# Antibody Fv substitutions against a HicB family antitoxin

The target was a type II toxin-antitoxin system HicB family antitoxin from Myxococcus, possibly a single domain of it.

Target sequence: MSCRRLSLIYSSKRTSSGWRVSITADGLAPVSEEAPTSDEAKTAAYASLQRLVDESEARGRPIRIEDYAVQTQFDPEEVFQ

Starting Fv, with VH and VL each numbered sequentially: VH: QVQLVQSGAEVKKPGSSVKVSCKASGGSISDSIISWVRQAPGQGLEWMGWINEFFRKKNYAQKFQGRVIITADESSNTAYMELNSLKSEDTAVYYCAKISNVRDDDDDDDNYKLDVIWGQGTMVTVSS VL: DIVLTQTPLSLPVSLGDQASISCRSSQSLLDSDGNTNLHWYLQKPGQSPKLLIYKVSNRYSGVPDRFSGSGSGTDFTLKISRVEAEDLGVYFCSQIDEDNRITFGAGTKLELK

Structure prediction before any mutation:
Amino acid sequence: MSCRRLSLIYSSKRTSSGWRVSITADGLAPVSEEAPTSDEAKTAAYASLQRLVDESEARGRPIRIEDYAVQTQFDPEEVFQ
Amino acid sequence: QVQLVQSGAEVKKPGSSVKVSCKASGGSISDSIISWVRQAPGQGLEWMGWINEFFRKKNYAQKFQGRVIITADESSNTAYMELNSLKSEDTAVYYCAKISNVRDDDDDDDNYKLDVIWGQGTMVTVSS
Amino acid sequence: DIVLTQTPLSLPVSLGDQASISCRSSQSLLDSDGNTNLHWYLQKPGQSPKLLIYKVSNRYSGVPDRFSGSGSGTDFTLKISRVEAEDLGVYFCSQIDEDNRITFGAGTKLELK
């Protein structure tokens, strides 16, 4: 059992007013951003994630996203018609 | 709705390099896995590597480590595969494929559908 | 490295026949989340591969119900209950591991007798 691998889950979802992108990553606060388009929501979510990484680094706890096991989940409206 | 359109066929000499492009429309190249797979004439499928540019991750098959470079450009929504030091046995059709996990409509967040979209393929011929 | 062994490599059929294709993995394909990441593709002449079955038994969108997948651990089977002309081509099993590395079987050519 490999319980030592850090995990990151990216998830996008269509909402009634737009799109929501969530990122949950071990050792960081959860990120959730909403925007009218999916591109805007994911750009905002990535910026929030980068801020959390930078803040952790500034406190002497460096986070390397490239070391995480990444899973991505997309809303059907992003993939199917 | 998502489409991957690859660059045109190429004829190359041994020892040269080729760079194949894979442009996405109807979806982003950057936030999913773009995988490269080749197929020599009359042969099976051979995975070469993948990129997820959004999370700055790449992975290469051991056979191609040191010869292949996979990149992506968000501004043009295009992924690239470069293969160096070409030999006649590199003659193949090269495919890009976009691999996505798609949420099921049910409340069960652990269950996902797999989606795979292939480019049309790019024939690369290596001959003197 | 994971090796996928398909049998048979060539499967001659008449239209309307039942067809069965085997894929055997050199090691278990069960991942840490309890998923078995064994997939099937059909490649028709001159075309890109197309996803047919994902995670052993799930039909991809638009795939007819005459296609079914089964198996567990290391032994997997694709069945076609009644072969139609559009089913002819090469079938590949494939696995995607937790690092998204991909292996393909050598392929099974479904062709008319």

All structures and effects on binding described here were predicted computationally, not measured.

## VH N101→T / VL Y60→R

VH N101, in CDR-H3, hydrogen-bonded to the backbone of target T72 and paired backbone to backbone with F74. VL Y60, in CDR-L2, grazed target F80. The candidate ranked lower than the start and yielded no reliable pose. Threonine's shorter side chain may have missed T72, though either substitution could have been responsible.

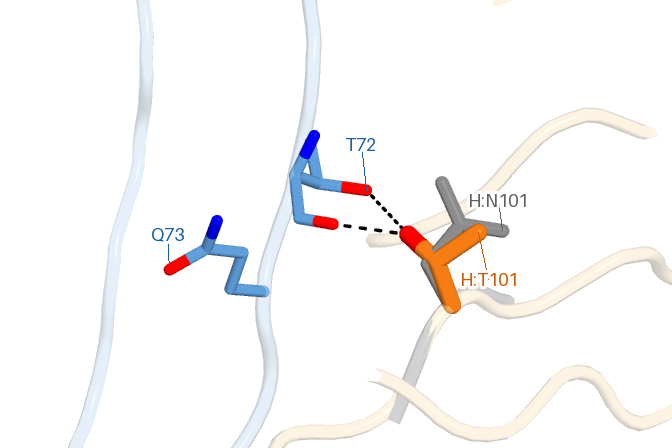
VH N101→T near T72 and Q73, with the old side chain gray, the new one orange and target residues blue. Only one of the repeated predictions is pictured each time, with dashes for its possible hydrogen bonds; a bond that most other predictions lack is treated as absent in the text.

## VH V102→G / VL D99→E

VH V102 rested against target P76, V79 and F80, while VL D99, in CDR-L3, formed a salt bridge with target R5. This pair underperformed in silico, and its placement was uncertain. Glutamate kept the charge, whereas glycine removed a hydrophobic side chain and may have loosened the loop.

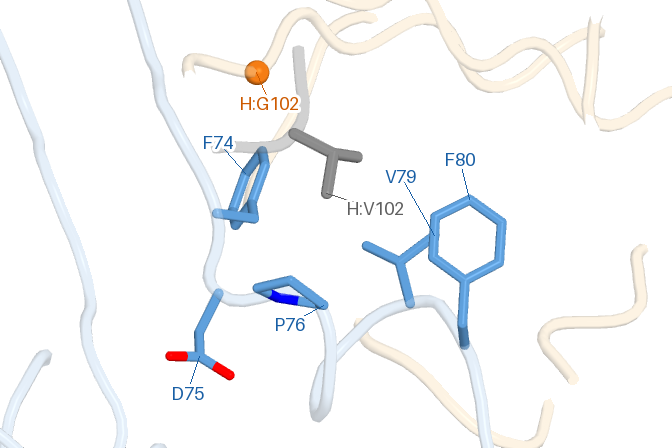
VH V102→G overlaid on the earlier pose, near target F74, P76, V79 and F80.

## VH R56→Y / VH K57→Y

In CDR-H2, VH R56 hydrogen-bonded to target Y46. VH K57 bonded to the backbone of target E66 and Y68 and touched V70, although it lay near the like-charged R5. Predicted binding was far worse, with no dependable pose. Two rigid rings probably could not reproduce the bonds of long, flexible donors.

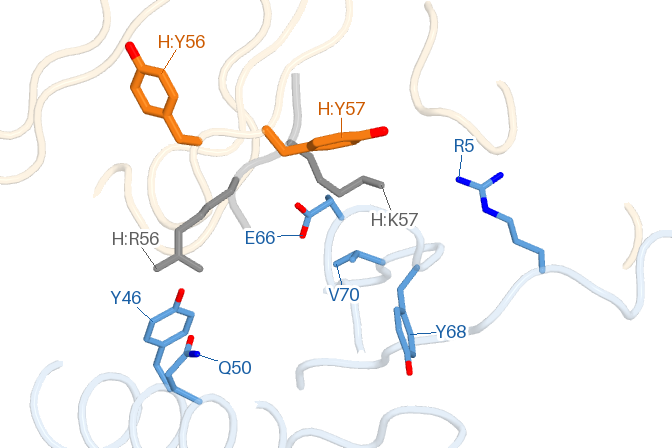
VH R56→Y / VH K57→Y overlaid on the earlier pose, near target R5, Y46, E66, Y68 and V70.

## VH N52→I / VH S100→T

VH N52, in CDR-H2, only brushed target T72, and VH S100, in CDR-H3, lay against target F74. The candidate ranked far higher and became the running best.

VH I52 now packed on target V70, and VH T100 stayed on F74. VH D31 gained a hydrogen bond to target Y10 and VH F54 reached I23, while bonds to target Y46 and Q71 disappeared. Extra nonpolar surface plausibly improved the fit, but the credit could not be divided between the substitutions.

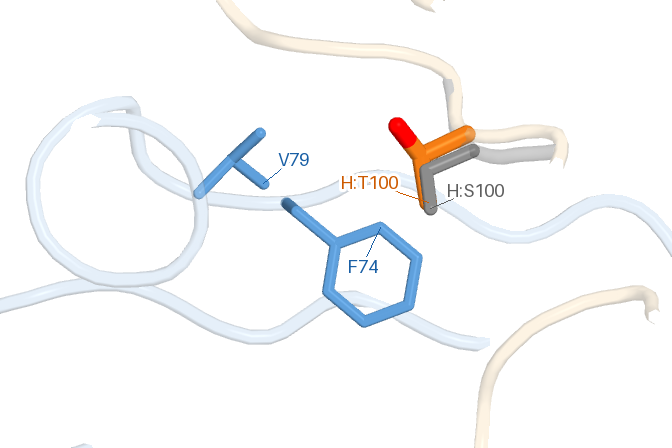
VH S100→T beside target F74 and V79.

## VH Y112→E / VL N100→V

VH Y112, in CDR-H3, packed against and hydrogen-bonded to target Q73. VL N100, in CDR-L3, bonded to the backbone of target V70. The result ranked below the running best. VH E112 kept both interactions with Q73, but VL V100 made no stable contact. Valine's lack of a polar side chain offered one explanation, and the lost ring at VH 112 another.

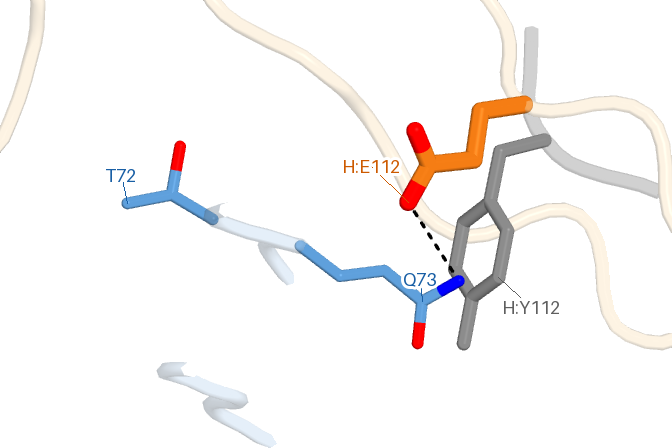
VH Y112→E beside target T72 and Q73.

## VH D31→N / VH N101→L

VH D31, in CDR-H1, hydrogen-bonded to target Y10, formed a salt bridge with K42 and touched F74. VH N101 bonded to the target backbone at T72 and F74. This candidate was predicted to bind far worse.

VH N31 hydrogen-bonded to K42 but lost the charge pairing and Y10. VH L101 touched target Q71 and kept the F74 pairing, without the T72 bond. Both polar losses probably mattered.

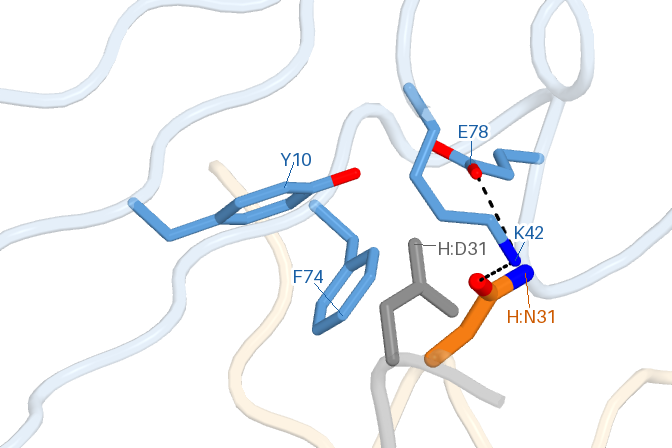
VH D31→N among target Y10, K42, F74 and E78.

## VH D31→F / VH T100→V

VH D31 made polar contacts with target Y10 and K42, and VH T100 leaned on target F74. The pair underperformed by a wide margin in silico. Both replacements preserved the packing, but VH F31 offered neither hydrogen bond nor salt bridge, and VH F54 lost target Y10, I23 and K42. The added ring may have displaced that neighbour.

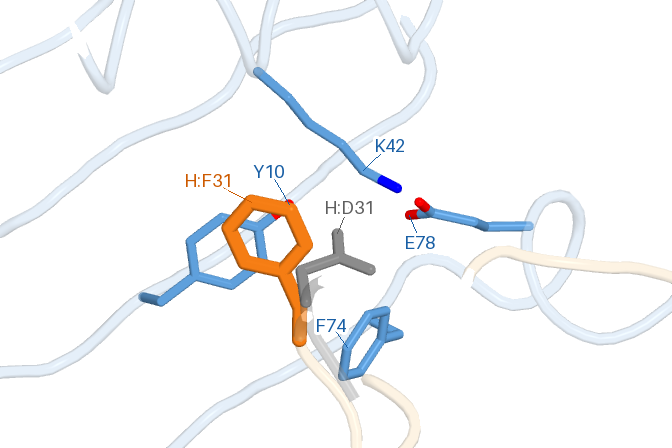
VH D31→F among target Y10, K42, F74 and E78.

## VH D31→L / VH V102→I

VH D31 bridged target Y10 and K42, while VH V102 covered target P76, V79 and F80. The candidate ranked lower. VH I102 touched the same residues as valine. VH L31 packed without polar bonds, and VH F54 and F55 shed contacts, suggesting that hydrophobic bulk was a poor exchange for the carboxylate.

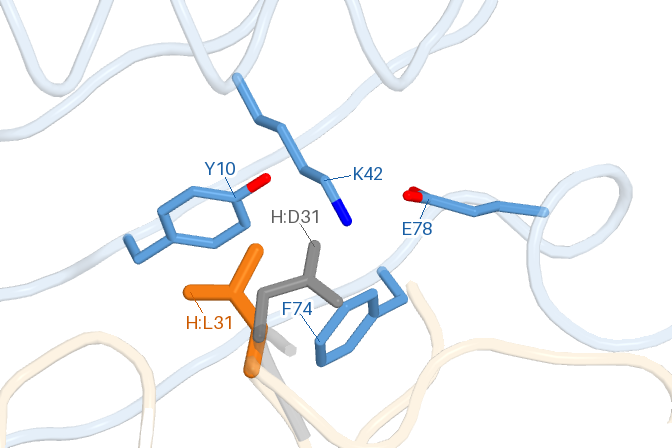
VH D31→L among target Y10, K42, F74 and E78.

## VH F55→W / VH D115→G

VH F55, in CDR-H2, sat among target L8, Y10, L49, I65 and V70. VH D115, in CDR-H3, touched target V79 and F80. The ranking fell far below the running best, and no trustworthy pose emerged. Tryptophan may have overfilled the hydrophobic site, or glycine may have made CDR-H3 too flexible.

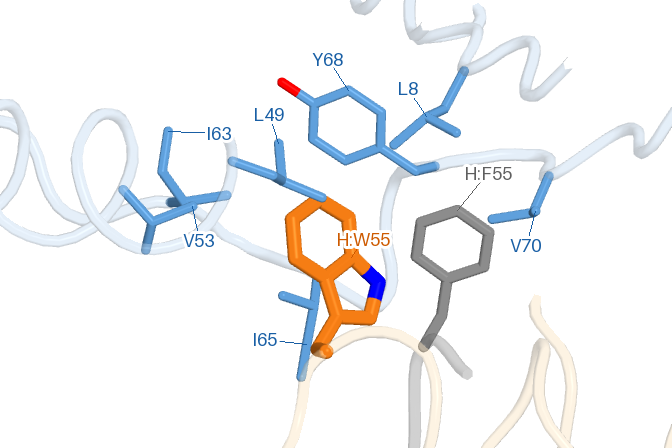
VH F55→W near target L8, L49, I65, Y68 and V70.

## VH I52→V / VL N100→Y

Both original residues met target V70, VH I52 by packing and VL N100 through a hydrogen bond to its backbone. Binding was predicted to be much worse. The shorter VH V52 lacked a consistent contact, VL Y100 merely skimmed target V70 to T72, and VL E98 lost its backbone bond to Q71. This strand apparently needed closely matched side chains.

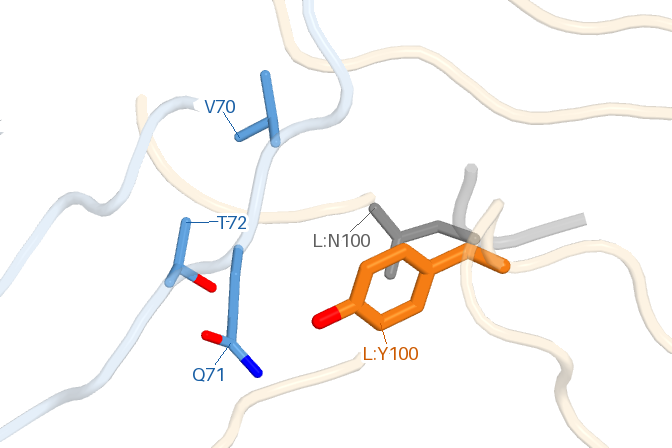
VL N100→Y beside target V70, Q71 and T72.

## VH D31→S / VH N101→V

VH D31 engaged target Y10, K42 and F74, and VH N101 bonded to the backbone of target T72 and F74. The candidate ranked far lower. Only F74 remained in contact with either replacement. Serine was probably too short to span Y10 and K42, and valine's side chain could not hydrogen-bond to T72.

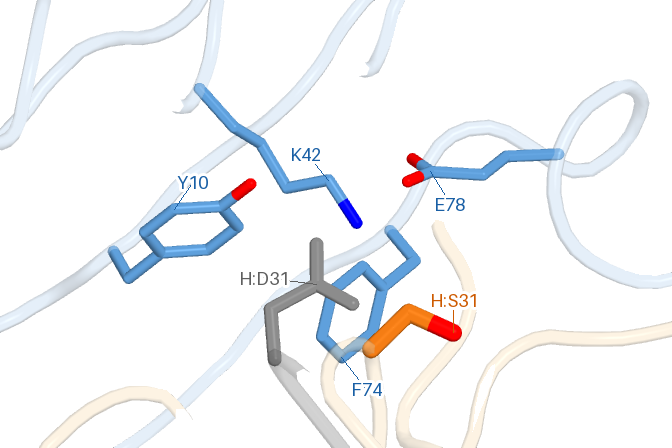
VH D31→S near target Y10, K42, F74 and E78.

## VH T100→Y / VL N100→V

VH T100 packed on target F74, and VL N100 bonded to the backbone of target V70. In silico, this combination underperformed. VH Y100 additionally reached target V79, but VH D31 lost packing on Y10 and K42 and its bond to Y10, perhaps through crowding. VL V100 again had no lasting contact.

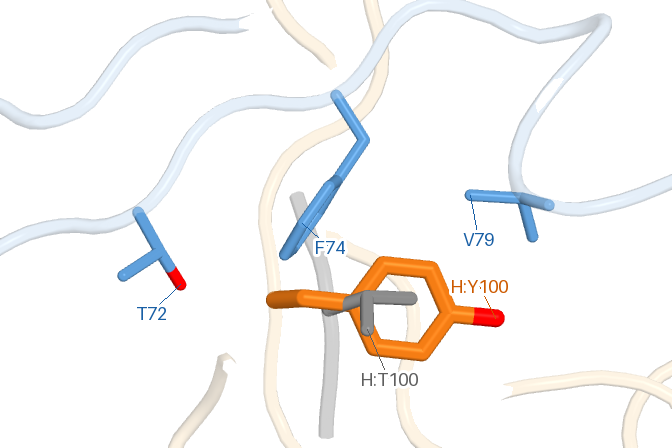
VH T100→Y beside target T72, F74 and V79.

## VH R56→T / VH D115→L

VH R56 by now only grazed target Y46, and VH D115 lay on target V79 and F80. The candidate was predicted to bind far worse and could not be placed reliably. These modest contacts did not explain so large a drop.

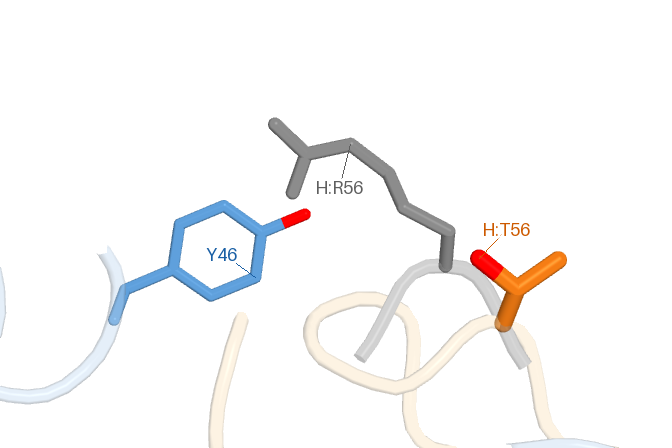
VH R56→T near target Y46.

## VH R103→H / VH Y112→F

VH R103, in CDR-H3, hydrogen-bonded to target S11 and the backbone of S12, and both packed on and backbone-paired with F74. VH Y112 packed on and bonded to target Q73. The pair outperformed the running best in silico and replaced it.

VH H103 gave up S12, kept S11 and F74, and added packing on K13 and Q73. VH F112 still packed on Q73 without a hydroxyl. A compact, largely neutral ring may have suited the neighbourhood of positive K13 better than arginine, though neither substitution was tested alone.

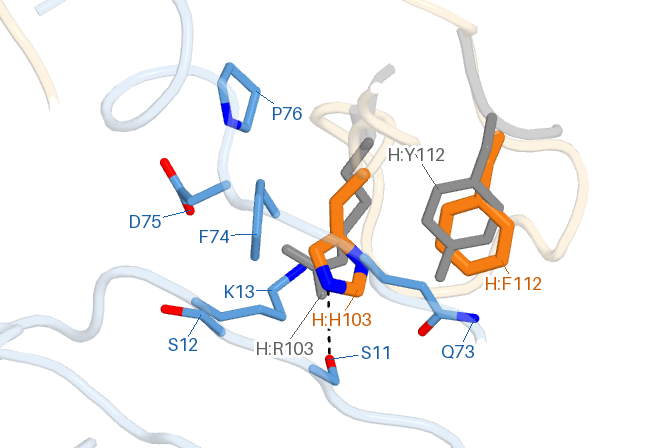
VH R103→H / VH Y112→F near target S11, S12, K13, Q73 and F74.

## VH F54→H / VH F55→Q

In CDR-H2, VH F54 contacted target Y10, K42 and Y46, and VH F55 contacted target L8, Y10, I65 and V70. The candidate ranked much lower, with no credible pose. More polar side chains probably covered this largely hydrophobic surface poorly.

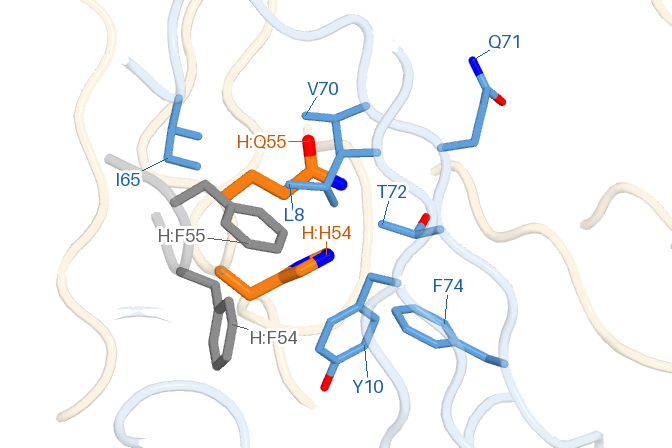
VH F54→H / VH F55→Q overlaid on the earlier pose, near target L8, Y10, I65 and V70.

## VH H103→F / VH D115→R

VH H103 hydrogen-bonded to target S11 and packed on K13, Q73 and F74, while VH D115 touched target V79. Predicted to bind better, this candidate became the running best.

VH F103 exchanged the S11 bond for packing and retained its backbone pairing with F74. VH R115 bonded to the backbone of target P76 and formed a salt bridge with E78, as VH K98 now did too. Reversing the charge near E78 plausibly helped, although the new ring may also have contributed.

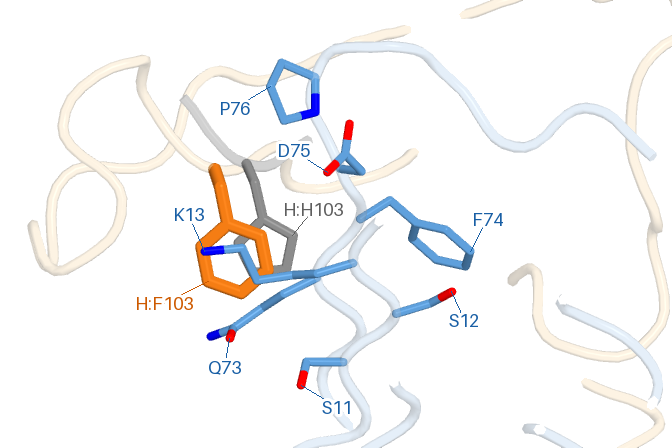
VH H103→F near target S11, S12, K13, Q73 and F74.

## VH F54→S / VH T100→S

VH F54 spanned target Y10, I23, K42 and Y46, and VH T100 touched target F74. The candidate fell far behind in the ranking. VH S54 retained only Y46, adding a hydrogen bond to it, while VH S100 stayed on F74. VH S28 and S30 lost their bonds to K42. One new hydrogen bond apparently could not replace broad aromatic packing.

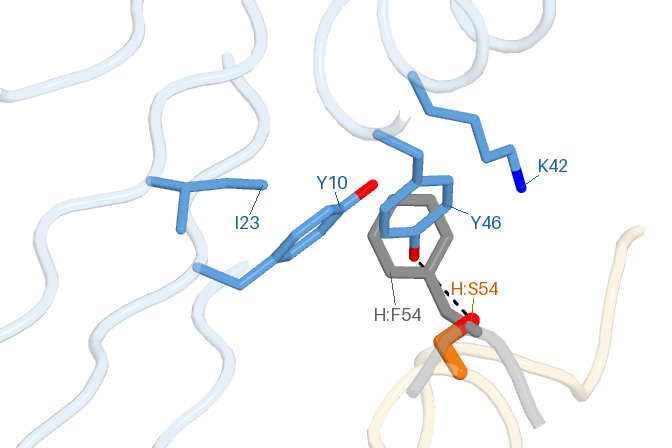
VH F54→S near target Y10, I23, K42 and Y46.

## VH T100→F / VH N101→D

VH T100 rested on target F74, and VH N101 packed on target Q73 and bonded to the backbone of T72 and F74. Predicted binding was worse. VH F100 kept F74, and VH D101 paired with T72 and F74 through its backbone alone. VH D31 lost its Y10 bond but regained the K42 salt bridge. Ring bulk or the missing amide donor may have been the cost.

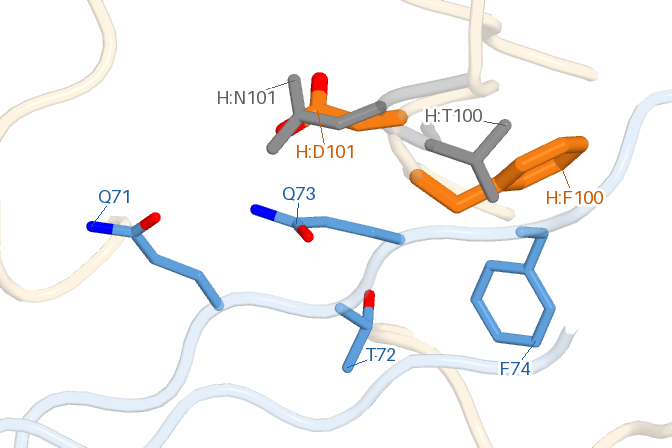
VH T100→F / VH N101→D beside target Q71, T72, Q73 and F74.

## The resulting design and the target's preferences

The best design carried VH N52→I / VH S100→T / VH R103→F / VH Y112→F / VH D115→R. It ranked far higher than the start, with a confidently predicted interface.

Final sequence: VH: QVQLVQSGAEVKKPGSSVKVSCKASGGSISDSIISWVRQAPGQGLEWMGWIIEFFRKKNYAQKFQGRVIITADESSNTAYMELNSLKSEDTAVYYCAKITNVFDDDDDDDNFKLRVIWGQGTMVTVSS VL: DIVLTQTPLSLPVSLGDQASISCRSSQSLLDSDGNTNLHWYLQKPGQSPKLLIYKVSNRYSGVPDRFSGSGSGTDFTLKISRVEAEDLGVYFCSQIDEDNRITFGAGTKLELK

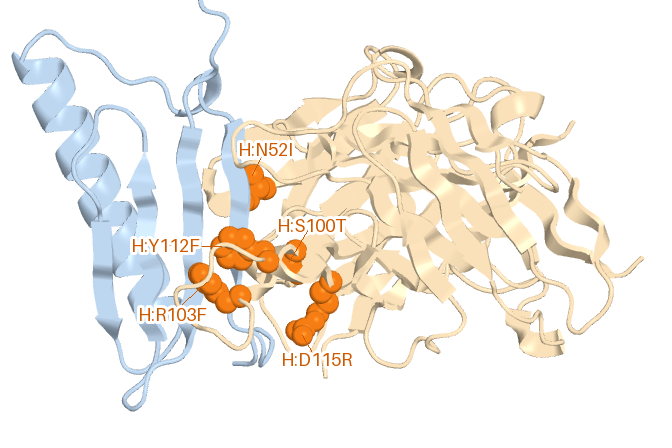
The final complex, with the target pale blue, the binder pale orange and side chains differing from the start as orange spheres.

Because substitutions came in pairs, preferences at single positions remained inferences. The predictions favored phenylalanines at VH 54 and 55 over the surface formed by target L8, Y10, I23, Y46, L49, I65 and V70, with isoleucine at VH 52. Along target V70 to F74, they favored backbone pairing supported by asparagines at VH 101 and VL 100, a compact threonine at VH 100, and aromatic rings at VH 103 and 112.

Around this core, the preferred design placed aspartate at VH 31 by target Y10 and K42, VH R115 by E78, VL D99 by R5, and VH K57 against the backbone of E66 and Y68. The predictions argued against shrinking, enlarging or adding polarity to the CDR-H2 phenylalanines, replacing VH D31 or either asparagine, putting a large ring at VH 100, or introducing glycine at VH 102 or 115.